The target is the BRCT domain of DNA ligase from Nitrosomonas europaea: RTNLAVPGKTFVLTGTLPTMTRDQAKNRIEQQGGKVTGSVSSATSYVVAGSDPGSKYARAIELGIPVLDEDQLLSLLRDTSSSE

The starting binder is a 125-residue nanobody (VHH): EVQLVESGGGVVQPGGSLRLSCAASGFTSSWSTMYWYRQAAGIERELIASIMGNGSTYYVDSVKGRFTISRDNSENTMYLQMNSLRAEDTGLYYCAKTDIIIDTGYRTYTMKAYWGQGTLVTVSS

A model of the two together, with the target as the first chain:
């Protein structure tokens, strides 16, 4: 039995994350039911930005897409506030 | 309520330096990104720099190497150090902040944006 943290949510990754590679972040997101795409659109749920982010970060701000750092991403994937 | 107040604008000669401040009050969240935007006459407001809660920074190409964004979390104040100023840097400079709050009941983030009123920077000889 699997309890998915982000079923149906779409993510875009940009920049360098402090503790993991983008491939590792992608794997964690996909393990929790999410999807990682290569471009930011109005359908994007979240953008995860590390250091030195590129144009995807600017696009997310323009479209009003929530921009998360690594800690916020990990909190979302672990659901640290739901434990009882 | 969150309030953002910019200061430090003024008139400066080309090649000069200026330091802008954005004092923020009413914050309850430590997970926020703060931004500097500028607006020249007749042009849409443009993002020029941002600083994330973890200290990571972003700059547009036109200001890289000349502007430095920083933040003092103990004072809830963001700064923009502007060096090697040019006439094209003239404009109204705004600070902005987004608050992002995770709603674990719905497993989503909620985002709200706040804007200051702006501080004027004029670069002329």
């Amino acid at each position: 039995r699997t309890n998915l943290a982000v079923p149906g949510k779409t993510f875009v990754l940009t920049g360098t994350l402090p503790t993991m590679t983008r491939d590792q972040a992608k794997n964690r997101i996909e393990q929790q039911g999410g999807k990682v795409t290569g471009s930011v659109s109005s359908a994007t749920s979240y953008v995860v930005a590390g250091s030195d982010p590129g144009s995807k970060y600017a696009r997310a701000i323009e479209l009003g897409i929530p921009v998360l750092d690594e800690d916020q991403l990990l909190s979302l994937l672990r659901d640290t506030s739901s434990s009882e | 309520e969150v309030q953002l107040v910019e200061s430090g604008g003024g008139v400066v000669q080309p090649g000069g330096s200026l330091r802008l401040s954005c004092a923020a009050s009413g914050f309850t969240s430590s997970w926020s990104t703060m931004y500097w935007y500028r607006q020249a006459a007749g042009i849409e407001r443009e993002l020029i720099a941002s600083i994330m809660g973890n200290g990571s920074t972003y700059y547009v190409d036109s200001v890289k190497g000349r502007f430095t964004i920083s933040r003092d979390n103990s004072e809830n104040t963001m700064y923009l150090q502007m060096n090697s100023l040019r006439a094209e840097d003239t404009g109204l400079y705004y600070c902005a902040k987004t608050d992002i709050i995770i709603d674990t009941g719905y497993r989503t983030y909620t985002m709200k944006a706040y804007w200051g009123q702006g501080t004027l920077v004029t670069v002329s000889s």

Residues are numbered sequentially along each chain, not by an antibody scheme. Nothing here comes from a binding experiment; every structure and outcome is computed.

The site on the target includes a loop carrying Ser51 and Pro53, a helix with Tyr57, Ala58 and Ile61, and a largely nonpolar patch of Tyr46, Pro66, Val67 and Leu68. It continues along a helix bearing Asp71, Gln72, Ser75 and Leu76 to the loop residues Ala5 and Arg78. The starting nanobody cannot be placed on the target with confidence.

## Variant 1: Y109Q

Y109Q, in CDR3, is disfavored by the calculation relative to the start. An aromatic ring gives way to a flexible amide, but neither design has a reliable pose, so contacts cannot explain the difference.

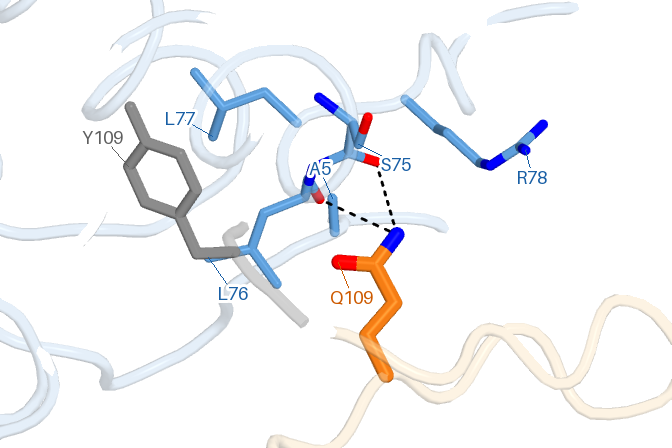
Y109Q, with the old binder laid onto the new pose, shows the old side chain in gray, the new in orange, and target Ala5, Ser75, Leu76 and Arg78 in blue. In every panel, a dashed line is a polar contact in that particular model; the text goes by what most predictions agree on, which may be fewer bonds.

## Variant 2: R107H

R107H, in CDR3, is strongly favored and gives the best design so far. The nanobody now has a defined pose, with His107 resting against target Ala5 and hydrogen bonding to the backbone of target Leu76. A compact ring may suit this spot better than a long, charged arginine, especially near target Arg78.

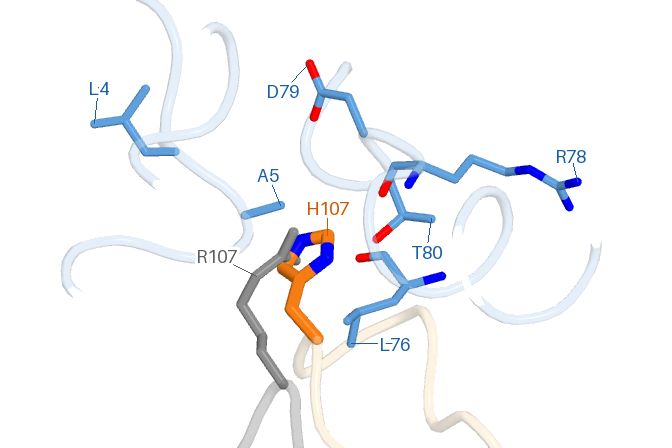
R107H is shown with target Ala5, Leu76 and Arg78.

## Variant 3: Y109L

The calculation disfavors Y109L against the R107H design. Binder Tyr109 lies against target Tyr46 and Pro66; leucine keeps both and adds Leu68. However, binder Ile100 loses its contacts with target Pro66 and Val67 and its backbone hydrogen bond to Gln72. The branched side chain seems to gain locally at its neighbor's expense.

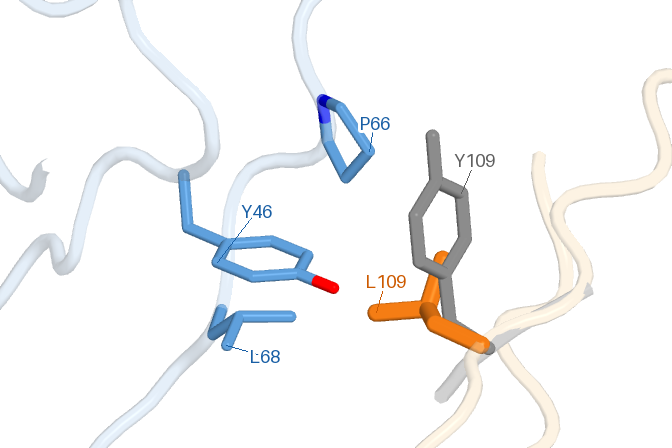
Y109L is shown with target Tyr46, Pro66 and Leu68.

## Variant 4: I100M

I100M, in CDR3, is strongly disfavored. Isoleucine covers target Pro66, Val67 and Leu68 while its backbone bonds to Gln72, and with methionine the pose becomes uncertain. Both are hydrophobic, so isoleucine's shorter, branched shape probably matters.

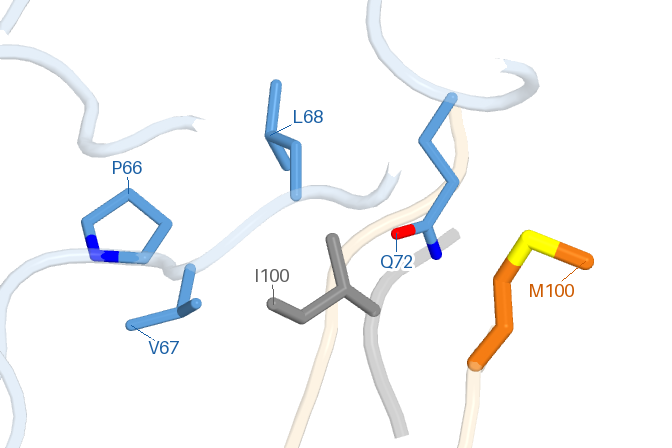
I100M is laid onto the earlier pose beside target Pro66, Val67, Leu68 and Gln72.

## Variant 5: G105V

The CDR3 edit G105V is heavily disfavored. Glycine only grazes target Thr80, yet valine leaves no dependable pose. So slight a contact explains little; valine's branching close to the backbone may interfere with the loop's shape.

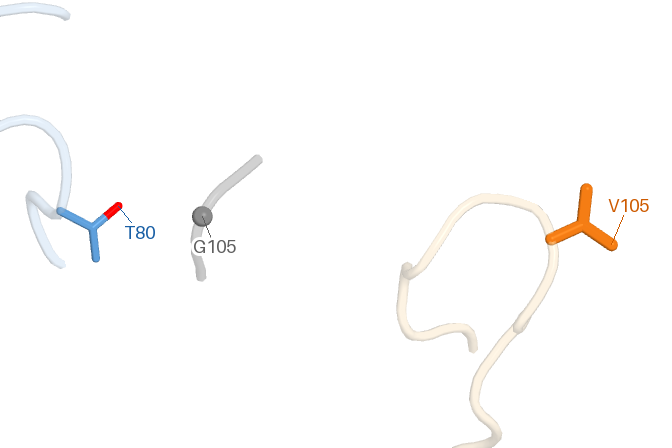
G105V is laid onto the earlier pose near target Thr80.

## Variant 6: T104N

The calculation strongly disfavors T104N, in CDR3. Threonine hydrogen bonds to the backbone of target Ser75 and leans on Arg78. Asparagine yields no clear placement, perhaps because its polar group has a different reach and geometry.

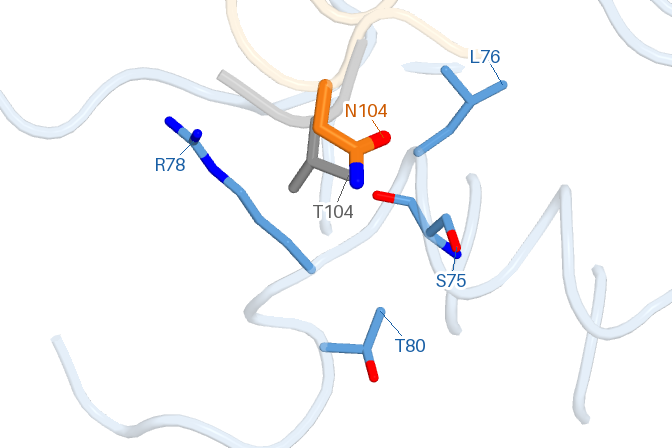
T104N is shown with target Ser75, Leu76 and Arg78.

## Variant 7: Y35W and H107F

Together, Y35W in CDR1 and H107F in CDR3 are strongly disfavored. Beforehand, binder Tyr35 touches target Ile61 and binder His107 engages target Ala5 and Leu76; afterward, the pose is unreliable. Tryptophan adds bulk and phenylalanine cannot make histidine's hydrogen bond, so either or both could be responsible.

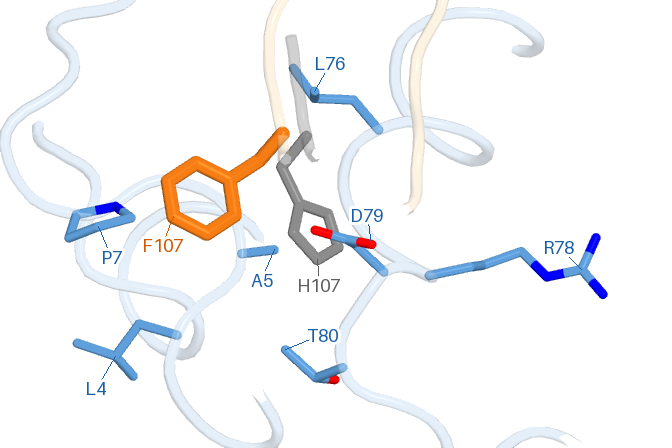
H107F is shown with target Ala5, Leu76 and Arg78.

## Variant 8: T104L

T104L is disfavored by a wide margin. Leucine has no hydroxyl to offer the backbone of target Ser75, and the complex is no longer well defined. With both asparagine and leucine faring poorly, threonine's small size may count as much as its polarity.

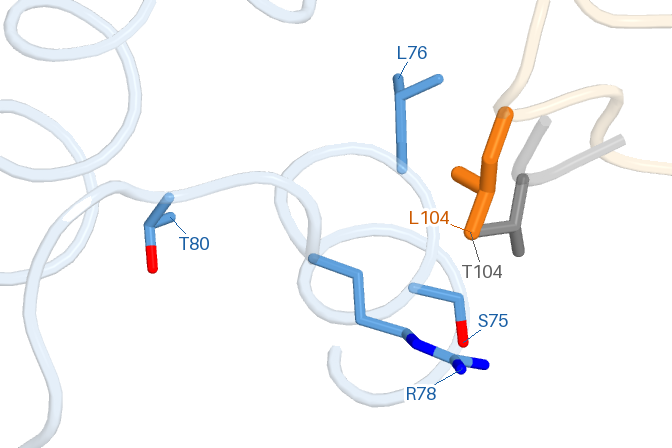
T104L is shown with target Ser75, Leu76 and Arg78.

## Variant 9: Y58F

Y58F, in CDR2, is neither favored nor disfavored and is not carried forward. Either ring sits against target Tyr57 and Ala58, which suggests that the hydroxyl contributes little here.

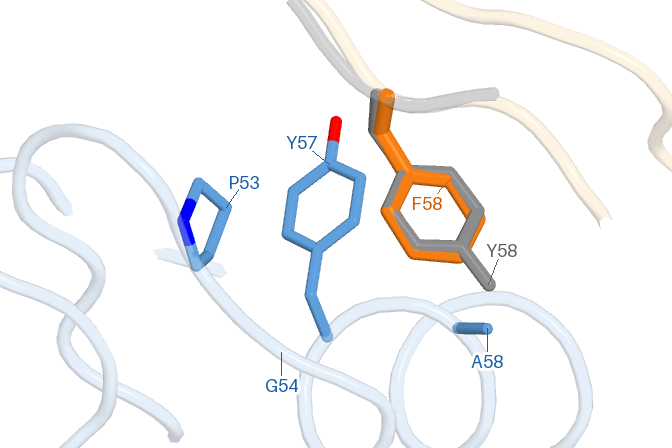
Y58F is shown with target Pro53, Tyr57 and Ala58.

## Variant 10: Y109F

Y109F is disfavored by the calculation. Phenylalanine preserves the contacts with target Tyr46 and Pro66, so these do not explain the drop. Unlike at binder position 58, the hydroxyl appears to matter.

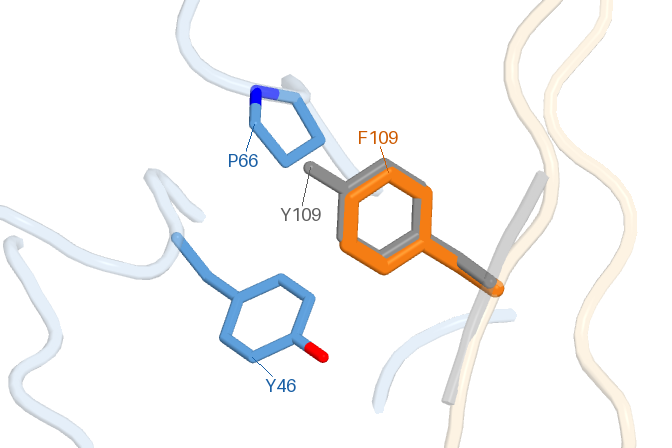
Y109F is shown with target Tyr46 and Pro66.

## Variant 11: I102T

I102T, in CDR3, is strongly disfavored. Isoleucine lies along the target helix at Gln72, Ser75 and Leu76, whereas threonine gives no trustworthy pose. It keeps the branching but is smaller and polar, so lost nonpolar surface is a likely cause.

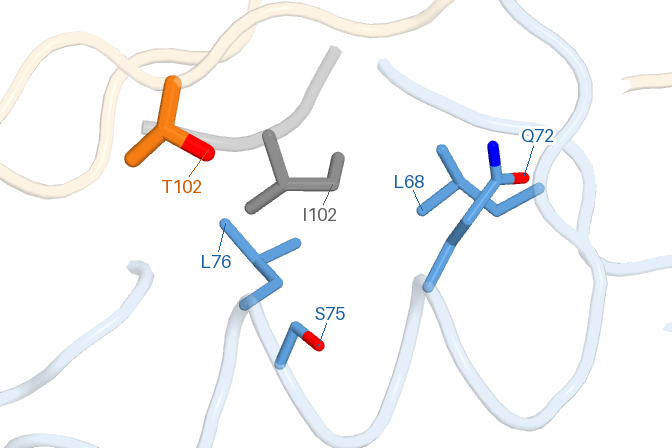
I102T is shown with target Leu68, Gln72, Ser75 and Leu76.

## Variant 12: S56N

The calculation favors S56N, in CDR2, and it joins R107H in the best design so far. Asparagine touches target Ser51 as serine does, while binder Tyr58 gains a contact with target Pro53. The benefit may be indirect, through a small shift in how CDR2 sits.

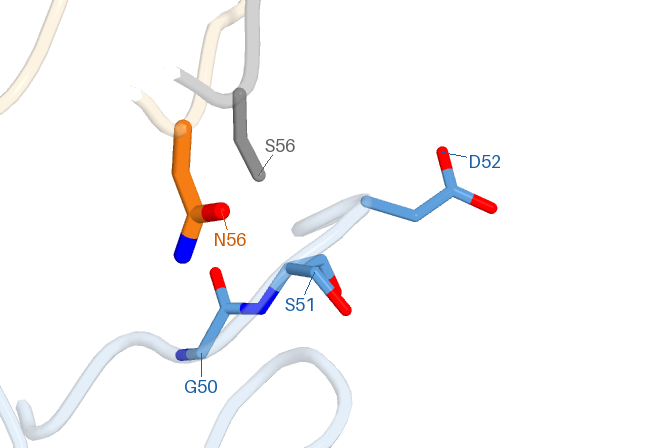
S56N is shown with target Gly50, Ser51 and Asp52.

## Variant 13: Y109F

Y109F, now made on the design carrying S56N, is strongly disfavored. Tyrosine still meets target Tyr46 and Pro66, but this time phenylalanine leaves the pose in doubt. The hydroxyl is preferred in both backgrounds, although no hydrogen bond is identified to account for it.

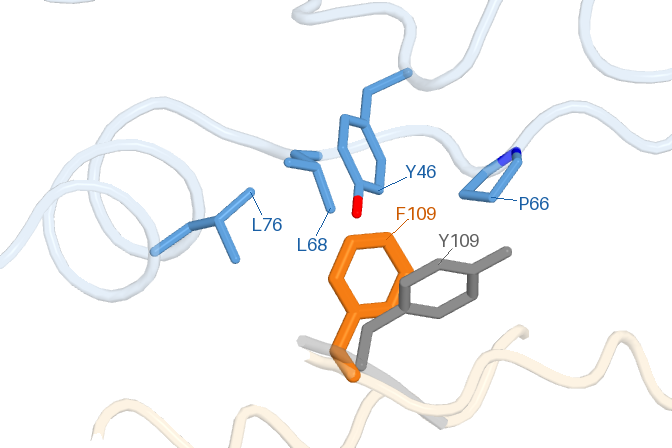
Y109F is shown with target Tyr46, Pro66, Leu68 and Leu76.

## Variant 14: H107Q

H107Q is heavily disfavored. Histidine's contacts with target Ala5 and Leu76 give way to an uncertain placement. Glutamine can also hydrogen bond, so the position seems to need the ring's shape as well as a polar group.

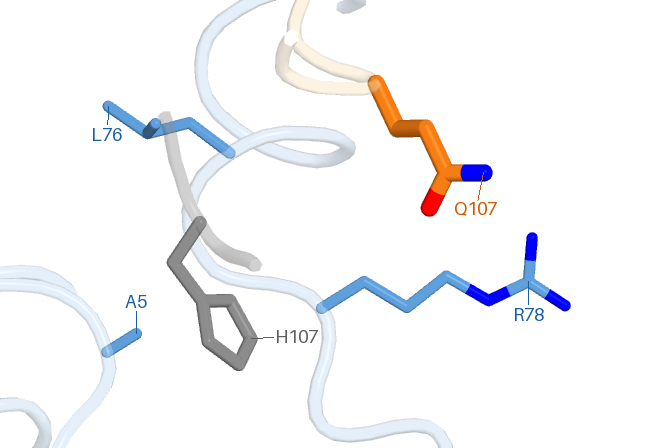
H107Q is laid onto the earlier pose beside target Ala5, Leu76 and Arg78.

## Variant 15: T104E and H107V

The pair T104E and H107V is strongly disfavored. In the best design so far, binder Thr104 touches target Arg78, now without the Ser75 bond, and binder His107 still bonds to target Leu76. Glutamate could in principle pair with Arg78, but no reliable pose emerges. Its size and charge cannot be separated from the loss of histidine as the cause.

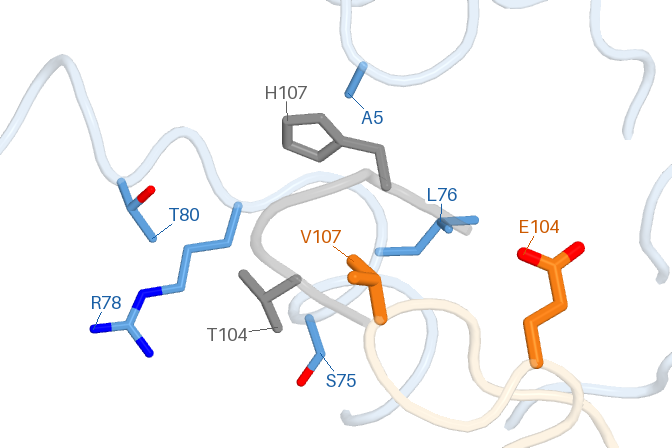
T104E and H107V are laid onto the earlier pose beside target Ala5, Ser75, Leu76 and Arg78.

## Variant 16: M52L

The calculation strongly disfavors M52L, in CDR2. Methionine spans target Pro53 and Tyr57; leucine reaches only Tyr57, and binder Tyr58 also loses Pro53. The longer, unbranched chain probably helps seat CDR2 against the proline.

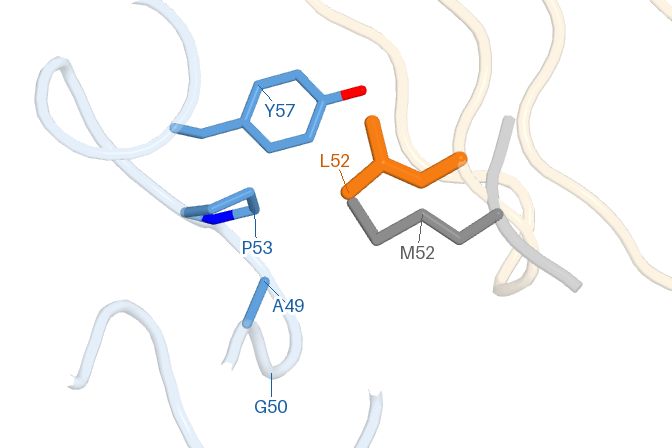
M52L is shown with target Ala49, Gly50, Pro53 and Tyr57.

## Variant 17: W31K and G105Y

W31K in CDR1 and G105Y in CDR3 are together favored, and both enter the best design so far. Binder Trp31 has no persistent target contact, whereas Lys31 forms a salt bridge with target Asp71. Neither glycine nor tyrosine at 105 touches the target consistently. The charge pair is a plausible explanation, but neither edit is tested alone.

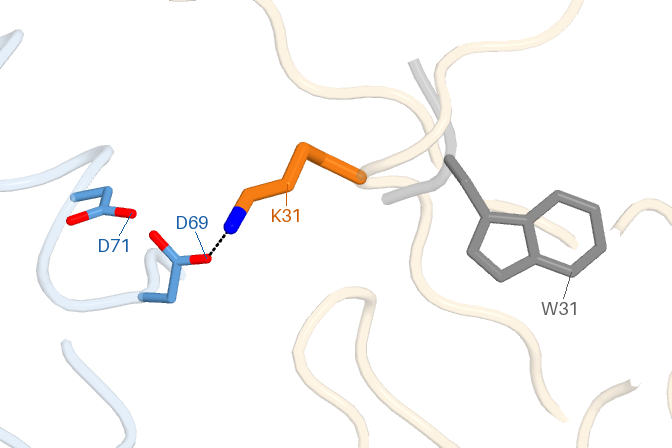
W31K is shown with target Asp69 and Asp71.

## Variant 18: Y58I

Y58I is strongly disfavored. Binder Tyr58 covers target Pro53, Tyr57 and Ala58, while isoleucine retains only Tyr57. Since phenylalanine is tolerated in an earlier background, the broad aromatic ring is probably what counts.

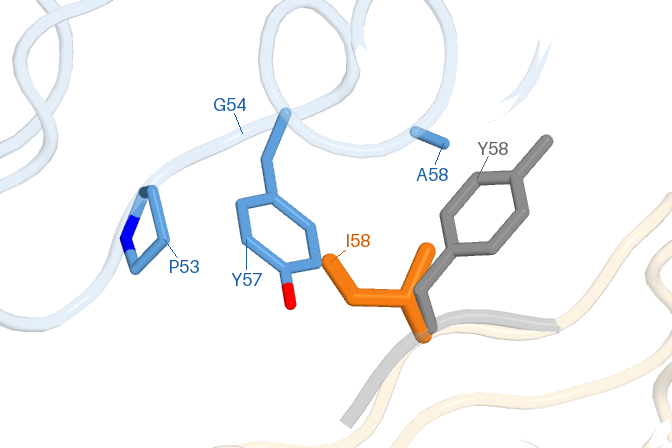
Y58I, with the old binder laid onto the new pose, is shown beside target Pro53, Tyr57 and Ala58.

## The best design overall

The best design is variant 17, carrying W31K, S56N, G105Y and R107H: EVQLVESGGGVVQPGGSLRLSCAASGFTSSKSTMYWYRQAAGIERELIASIMGNGNTYYVDSVKGRFTISRDNSENTMYLQMNSLRAEDTGLYYCAKTDIIIDTYYHTYTMKAYWGQGTLVTVSS

It is strongly favored over the start, and its interface is predicted with confidence.

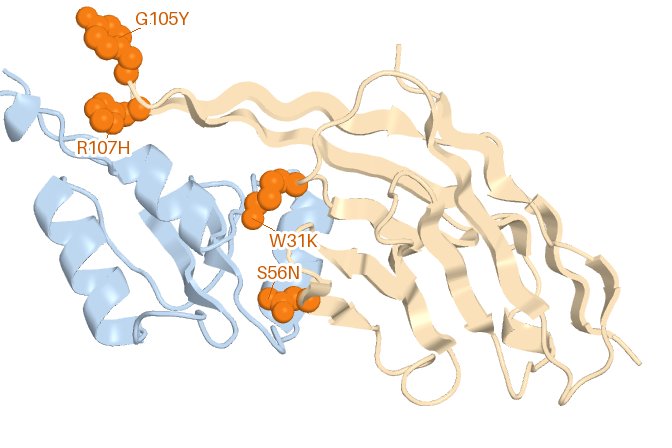
The whole final complex shows the target in pale blue, the binder in pale orange, and the side chains that differ from the start as orange spheres.

## What this target wants

In CDR3, the predictions favor branched hydrophobic side chains at 100 and 102: Ile100 on target Pro66 and Leu68, with a backbone bond to Gln72, and Ile102 along target Gln72, Ser75 and Leu76. They favor histidine's polar ring at 107, by target Ala5 and Leu76, a small threonine at 104, and tyrosine at 109, over target Tyr46 and Pro66. Binder Met111 also touches that proline, though it is never varied.

In CDR2, they favor methionine at 52 and an aromatic ring at 58 around target Pro53 and Tyr57, with asparagine at 56 by target Ser51. Binder Ser50 hydrogen bonds to target Tyr57, and binder Tyr35 and framework Leu47 cover target Ile61, but no variant isolates their roles. Lysine at 31, opposite target Asp71, is favored in combination with tyrosine at 105.

The predictions argue against changing the hydrophobic shape at binder positions 52 and 100, making 102 small and polar, enlarging 104, placing valine at 105, replacing histidine at 107, or removing the ring at 58 or the hydroxyl at 109. Even conservative edits at most of these positions carry a large predicted cost.